The target is a bacterial protein of the antibiotic biosynthesis monooxygenase family. The site approached here spans a loop near its N terminus, the end of a helix with the loop that follows, and several neighbouring strands. The binder is a nanobody. Every structure and every effect on binding described here is predicted by computation, and none is measured.

Target sequence: MNDGTESPFRDLGLNGRKSKAPLGIGVLEVAILNVKAGLSADFEKAFNEAQKIISSMDGYISHQLKKCIEEADKYILLVNWETLEAHTEGFRGSEAYQDWKKLLHHFYDPFPTVEHYITP

Starting nanobody: QVQLVESGGGLVQAGGSLRLSCAASGFTIGVWRMEWYRQAPGKEREGVALIRPGGHGTRYADSVKGRFTISRDNAKNTVYLQMNSLKPEDTAVYYCNVPGGELTSASSGYWGQGTQVTVSA

Computed backbone of the complex, before any changes:
Amino acid sequence: MNDGTESPFRDLGLNGRKSKAPLGIGVLEVAILNVKAGLSADFEKAFNEAQKIISSMDGYISHQLKKCIEEADKYILLVNWETLEAHTEGFRGSEAYQDWKKLLHHFYDPFPTVEHYITP
Amino acid sequence: QVQLVESGGGLVQAGGSLRLSCAASGFTIGVWRMEWYRQAPGKEREGVALIRPGGHGTRYADSVKGRFTISRDNAKNTVYLQMNSLKPEDTAVYYCNVPGGELTSASSGYWGQGTQVTVSA
Repeated sequence: MNDGTESPFRDLGLNGRKSKAPLGIGVLEVAILNVKAGLSADFEKAFNEAQKIISSMDGYISHQLKKCIEEADKYILLVNWETLEAHTEGFRGSEAYQDWKKLLHHFYDPFPTVEHYITP
Repeated sequence: QVQLVESGGGLVQAGGSLRLSCAASGFTIGVWRMEWYRQAPGKEREGVALIRPGGHGTRYADSVKGRFTISRDNAKNTVYLQMNSLKPEDTAVYYCNVPGGELTSASSGYWGQGTQVTVSA
């Protein structure tokens, strides 16, 4: 976890302007999670623990895990980040990410492709 | 409809304390980072404190560390800012904020209307 040697707060783009600069110019991480058959209940328990890890990271804004109605053992994970680098470098480069992997990665088959989206 | 409503501001003498509340409605704060900002007359709005859902997820501006404490009560859907050892420099309108995401209905995030805190010498 980063200490506090630099400001943890967003630059709101309000420097002397009355601007409605979008506070939501973040990046959406999207992963479709295919959980090994029969392991969904165990996965959900593990995710309840793992979400404490990702939700403590610098640059994290929010997340949702949703279960697919049409297909068993299938979920979508949505994570809002301040920047792409908060996820791809910050989280994925952290020691906390190793704990995340230990809790969750053995559940997936196939391993998910992670994509990032912004407002067009 | 998402709303954030701040309360608890007022006039207080230097060295005093105030507790601000931010009641959220229209969404559940449980998985969201929540923030307090402030804006003094003629100055830009600045971050004061933030709280993430995960453990040890609080951060503070250097100017308020050790004096201010952010907390949350998910059952009441409310965020708090306990302000102790107040100084005249803390005089500002205090705002509660939930950051928006790219897929939320509020692309820029949501702000409350603010609560005035005035610290007299």

Numbering runs sequentially along each chain and follows no antibody scheme. At the start, the binder's CDR1 lies along target residues Y60 to H63, CDR2 meets the stretch from S55 to Y60 as well as P8 and F9, and CDR3 reaches R10, L28 and T119. Changes are always in the binder, and the residues they contact belong to the target.

Trial 1 makes G54S in CDR2 and G101W in CDR3. The backbone of G54 hydrogen-bonds to the target's S55, while G101 only grazes N80. The variant scores below the starting design, which remains the running best. No reliable pose emerges, so there are no new contacts to read, although either added side chain might crowd a spot where glycine fits.

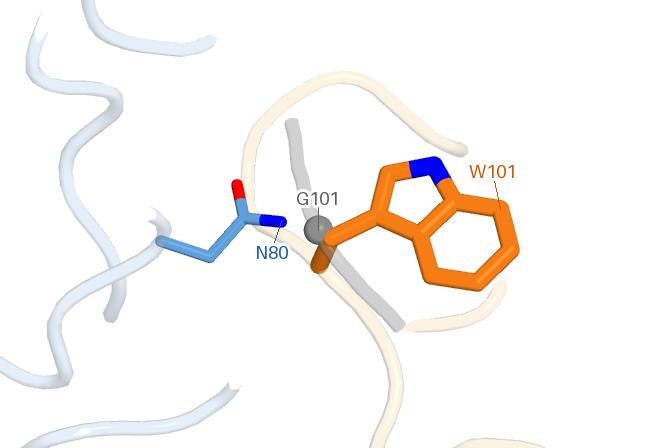
G101W is shown near the target's N80, with the old side chain in gray, the new one in orange and target residues in blue. These views use one predicted model apiece and draw its polar contacts as dashes; the discussion ignores those that don't recur across predictions.

Trial 2 pairs V31N in CDR1 with R52Y in CDR2. V31 rests against H63 and bonds through its backbone to Y60. R52 lies along the target's S55 to M57 and forms a salt bridge with D58. Predicted binding is stronger, and both changes enter the running best. In a shifted pose, N31 adds hydrogen bonding to the backbone of H63, and Y52 lies across S56, M57, D58 and Y60, bonding to the backbone of G59. These gains may outweigh the lost salt bridge and a lost bond from the binder's E102 to T119, but neither change can be credited alone.

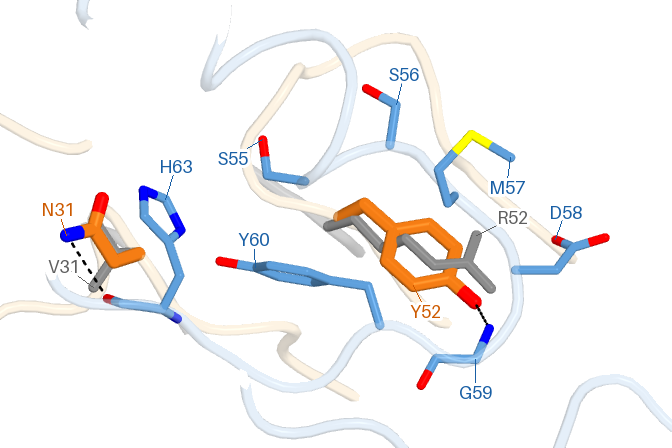
R52Y and V31N are shown with target residues S55 to Y60 and H63.

Trial 3 introduces G55E and L103Y, at positions with no lasting target contact in the running best. The score is essentially unchanged, and neither is kept. E55 merely brushes the target's K52 and S56, Y103 finds no steady partner, and the binder's N31 loses a bond to the H63 backbone. The new side chains appear to have little to engage.

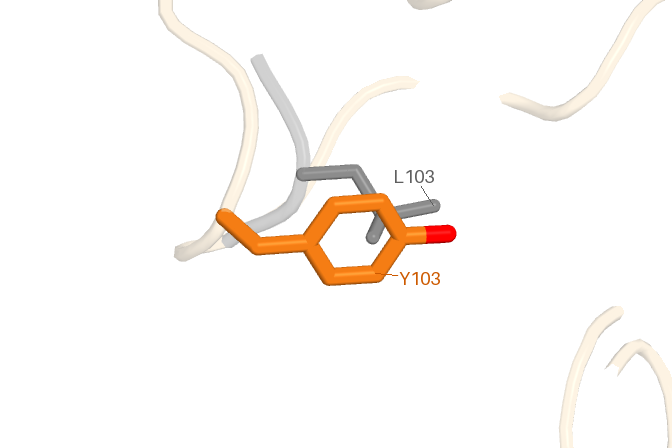
L103Y is shown, with no target residue close enough to draw.

Trial 4 combines A49I, P53Q and S108E. P53 sits against the target's S55 and Y60, whereas A49 skims F9 and S108 skims R10 and L12. The design scores far below the running best and cannot be placed with confidence. Losing a proline that may shape CDR2 is one plausible cause, though the other changes could also contribute.

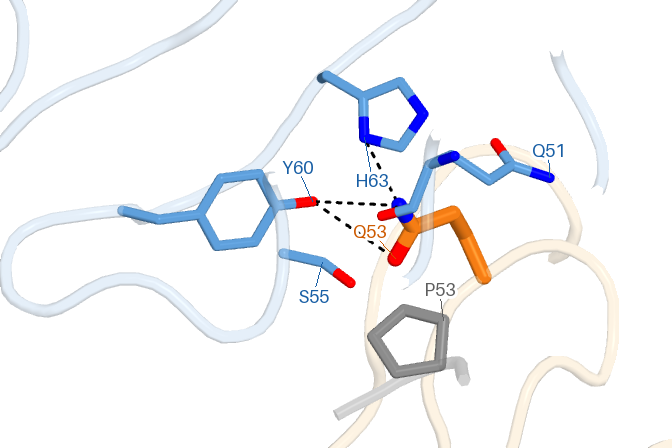
P53Q is shown with target residues Q51, S55, Y60 and H63.

Trial 5 tests N31Y, G47Y and G54T. N31 bonds to Y60 and H63, while the framework's G47 lightly touches F9 and G54 here only brushes the target's K52, S55 and S56. The modelled interface deteriorates. Y31 meets Q51, S55 and H63 but lacks the bonds to the H63 backbone, Y47 reaches L12 and L14, and T54 stays marginal. The pose moves, bringing the binder's E102 to L28 and T119 while pulling its L50 off P8 and F9, so the new packing may come at the expense of the old.

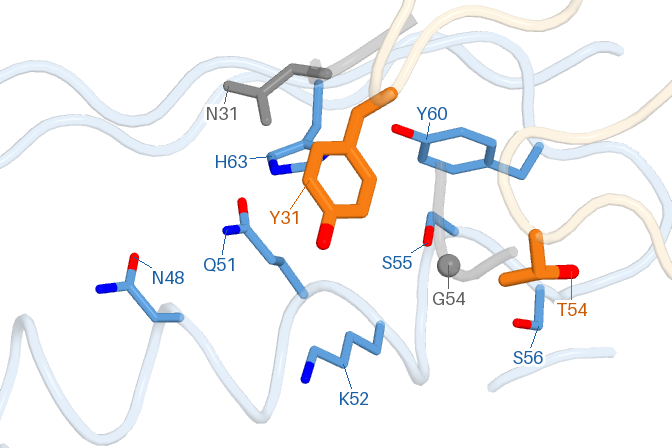
N31Y and G54T are shown with target residues including Q51, S55, Y60 and H63.

Trial 6 makes N31H, G47L and P99D. N31 and G47 start with the same contacts as before, and P99 in CDR3 nestles against R10 and I61. Predicted binding is much weaker, with no dependable pose. An aspartate might seem a natural partner for the target's R10, but it could suit the nonpolar I61 poorly, and its effect cannot be separated from the others.

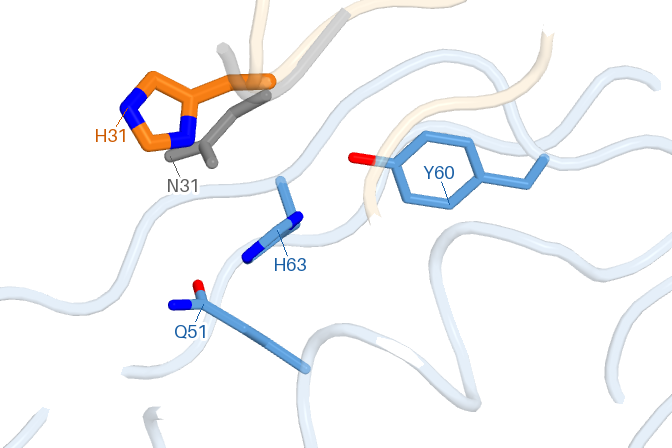
N31H is shown with the target's Q51, Y60 and H63, the variant laid onto the earlier design's pose.

Trial 7 alters CDR3 with E102Q, L103Y and A106L. E102 hydrogen-bonds to Q64, and the other two residues have no steady contact. This variant scores above the running best and replaces it. The pose shifts so that Q102 and Y103 both lean on L28, their backbones bonding to N80 and Q64 respectively, while L106 remains unengaged. Because L103Y brings no gain alongside G55E in trial 3, the benefit probably depends on E102Q or A106L, perhaps through a reseating of the loop.

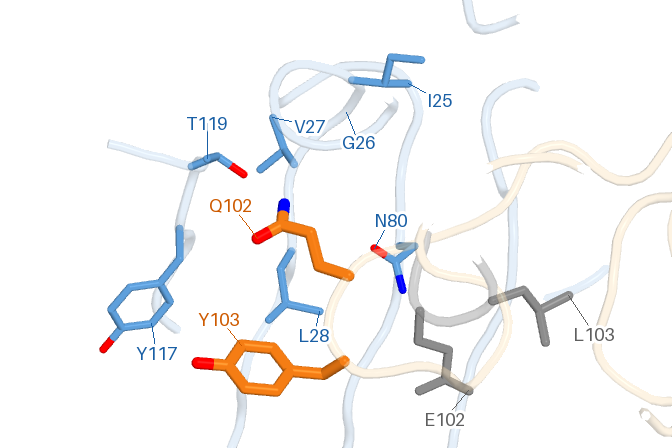
E102Q and L103Y are shown with target residues including L28, N80, Y117 and T119, the old binder laid onto the new pose.

Trial 8 brings Y52H and G55D into CDR2. Y52 covers the target's S56 to D58 and Y60 and bonds to G59, while G55 grazes K52 and S56. Predicted binding stays about level, so the running best stands. H52 contacts S55, S56 and Y60, D55 remains peripheral, and the binder's R59 gains a bond to the S56 backbone. The smaller ring seems able to do much of the tyrosine's work.

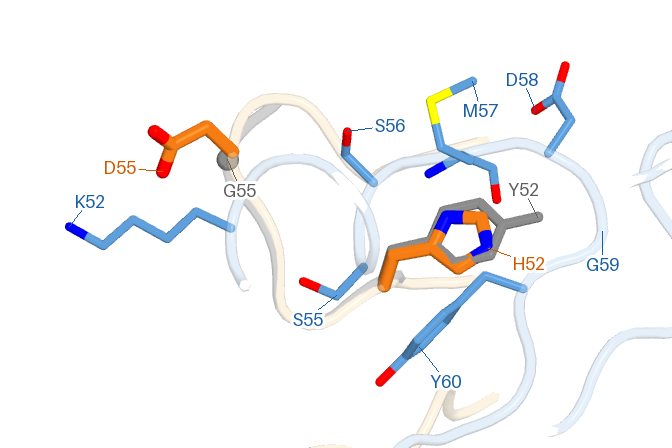
Y52H and G55D are shown with target residues K52 and S55 to Y60.

Trial 9 couples G55E with Y103R. G55 has only its glancing contacts with the target's K52 and S56, and Y103 rests on L28 with its backbone bonded to Q64. The modelled interface improves, and both changes are carried forward. The new residues keep the same partners, and the binder's R33 now also lies against R10. The contacts do little to explain the gain. Attraction between E55 and the target's K52 is conceivable, but no salt bridge appears.

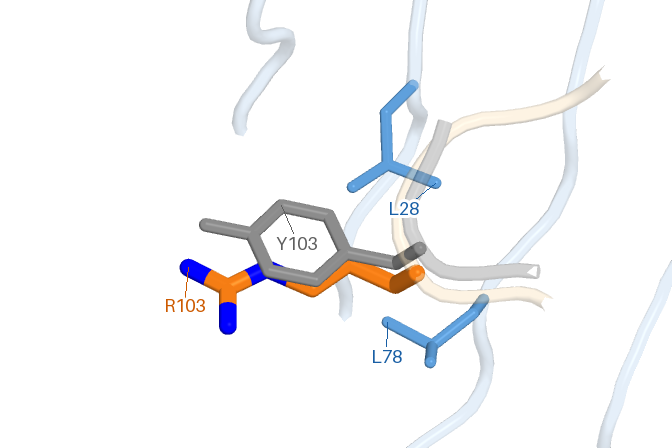
Y103R is shown with the target's L28 and L78.

Trial 10 makes G54N and P99K. In the running best, the G54 backbone hydrogen-bonds to the target's S55, and P99 contacts R10 and I61. The score falls far below that of the running best. In a displaced pose, N54 only brushes S56, K99 retains I61 but not R10, and the binder's E35 loses its salt bridge to R10. The lysine may repel that arginine, while the loss of glycine may disturb the fit at S55.

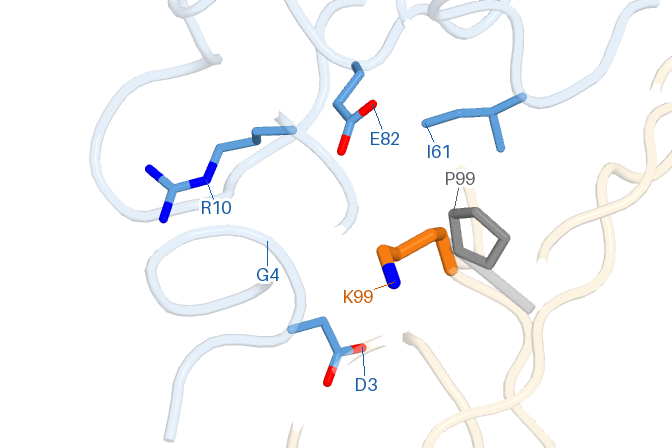
P99K is shown with target residues D3, G4, R10, I61 and E82.

In trial 11 the changes are L50Q and Y52V. L50 lies against P8 and F9, and Y52 spreads over the target's loop from S56 to Y60. The modelled interface deteriorates sharply, leaving no trustworthy pose. Glutamine probably matches the nonpolar patch less well, and valine may be too short to cover the loop.

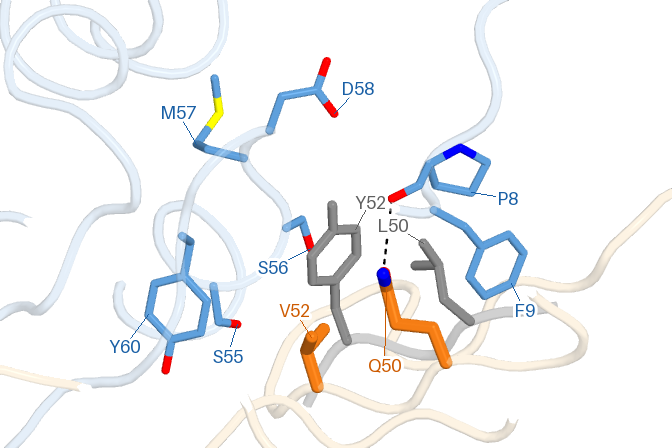
Y52V and L50Q are shown with target residues including P8, F9, S56, D58 and Y60.

Trial 12 tries V48T, Y52L and R103H. V48 just reaches F9, Y52 holds the same loop, and R103 contacts L28 and Q64. Predicted binding is far weaker, and the position of the binder is uncertain. Leucine lacks the flat ring and polar atoms shared by tyrosine and histidine, which may matter at position 52, although the accompanying changes cloud that inference.

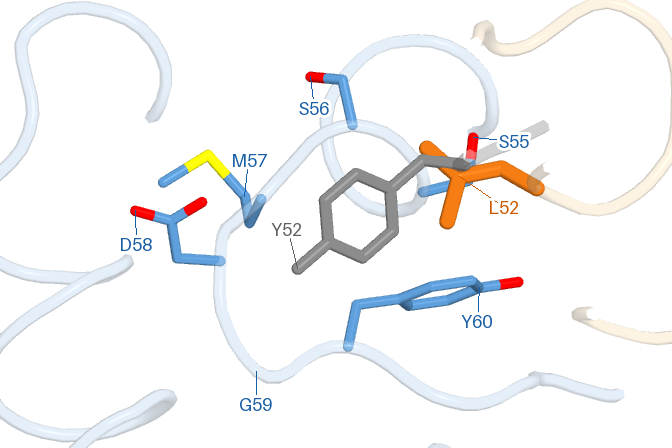
Y52L is shown with target residues S55 to Y60.

Trial 13 joins P53L to R103N. P53 sits against the target's S55 and Y60, and R103 leans on L28 and bonds through its backbone to Q64. The variant scores far below the running best. N103 contacts L28 and L78 and hydrogen-bonds to Q64 and N80, but L53 leaves Y60 and takes over backbone bonding to S55 from G54. The binder's Q102 also trades a bond to Y117 for one to T119. New hydrogen bonds seem not to compensate for a disturbed CDR2, though either change could be responsible.

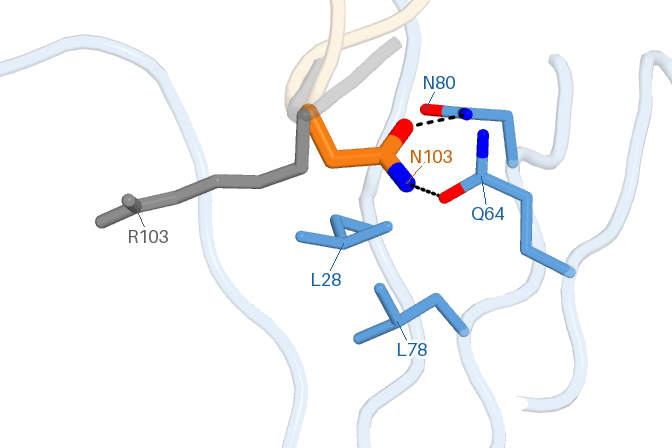
R103N is shown with target residues L28, Q64, L78 and N80.

Trial 14 makes G54Y and P99N, replacing the glycine that bonds to the target's S55 and the proline that meets R10 and I61. Predicted binding weakens greatly, and no convincing pose is found. As in trial 10, both residues may matter for the backbone shapes they permit, but their effects are not separated.

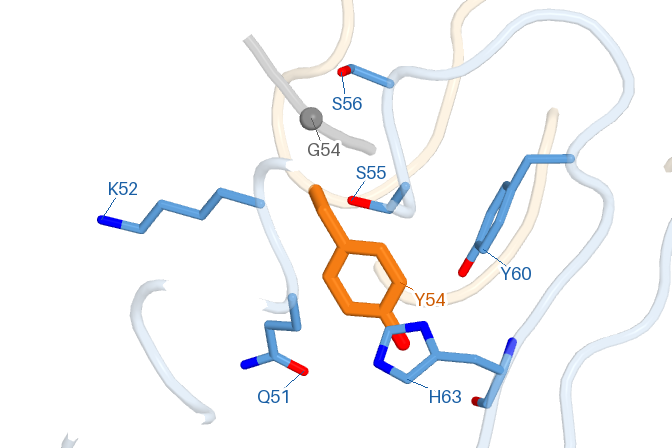
G54Y is shown with target residues including K52, S55, S56 and Y60, the variant laid onto the earlier design's pose.

Trial 15 combines L50I, Y52D and R103S, whose original residues contact P8 and F9, the loop around D58, and L28 and Q64, respectively. The modelled interface deteriorates markedly, without a settled pose. Aspartate removes the ring and would put a negative charge near the target's D58, a plausible cost among several.

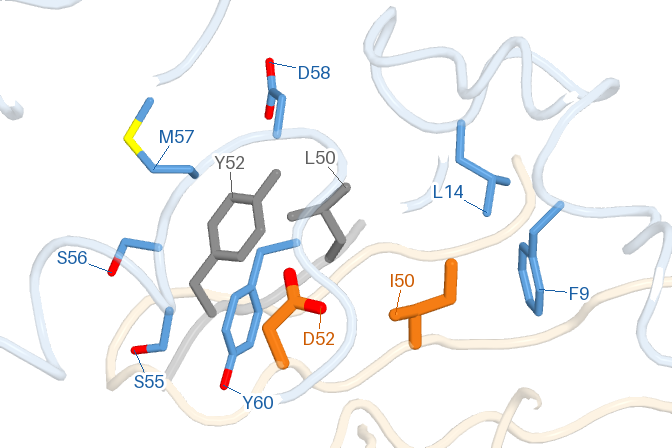
Y52D and L50I are shown with target residues including F9, L14, D58 and Y60.

The best design overall comes from trial 9 and carries V31N, R52Y, G55E, E102Q, L103R and A106L. It scores far above the start, although its predicted interface is only moderately confident.

Final nanobody: QVQLVESGGGLVQAGGSLRLSCAASGFTIGNWRMEWYRQAPGKEREGVALIYPGEHGTRYADSVKGRFTISRDNAKNTVYLQMNSLKPEDTAVYYCNVPGGQRTSLSSGYWGQGTQVTVSA

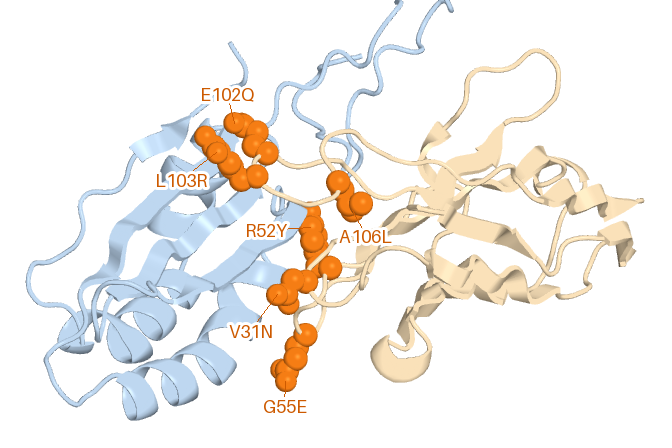
The final complex is shown with the target in pale blue, the binder in pale orange and side chains that differ from the start as orange spheres.

The predictions favor a binder that retains the contacts present from the start. The binder's W32 and R33 lie along the target's I61, with R33 bridging to E82, and its R59 pairs with D58. The target's R10 is held by E35, N97 and P99, while nonpolar surfaces on L50, Y37 and W111 cover P8, F9 and L12. Among the varied positions, the favored choices are asparagine at 31 beside H63, tyrosine or possibly histidine at 52 over the target's S56 to Y60, and glutamine at 102 followed by arginine against L28. Glutamate at 55 and leucine at 106 accompany gains without a clear role.

The predictions disfavor replacing the binder's L50, P53, G54 or P99, enlarging G47 or N31, and putting aliphatic or acidic side chains at 52. Since each of these changes comes with others, they are patterns to heed more than isolated causes.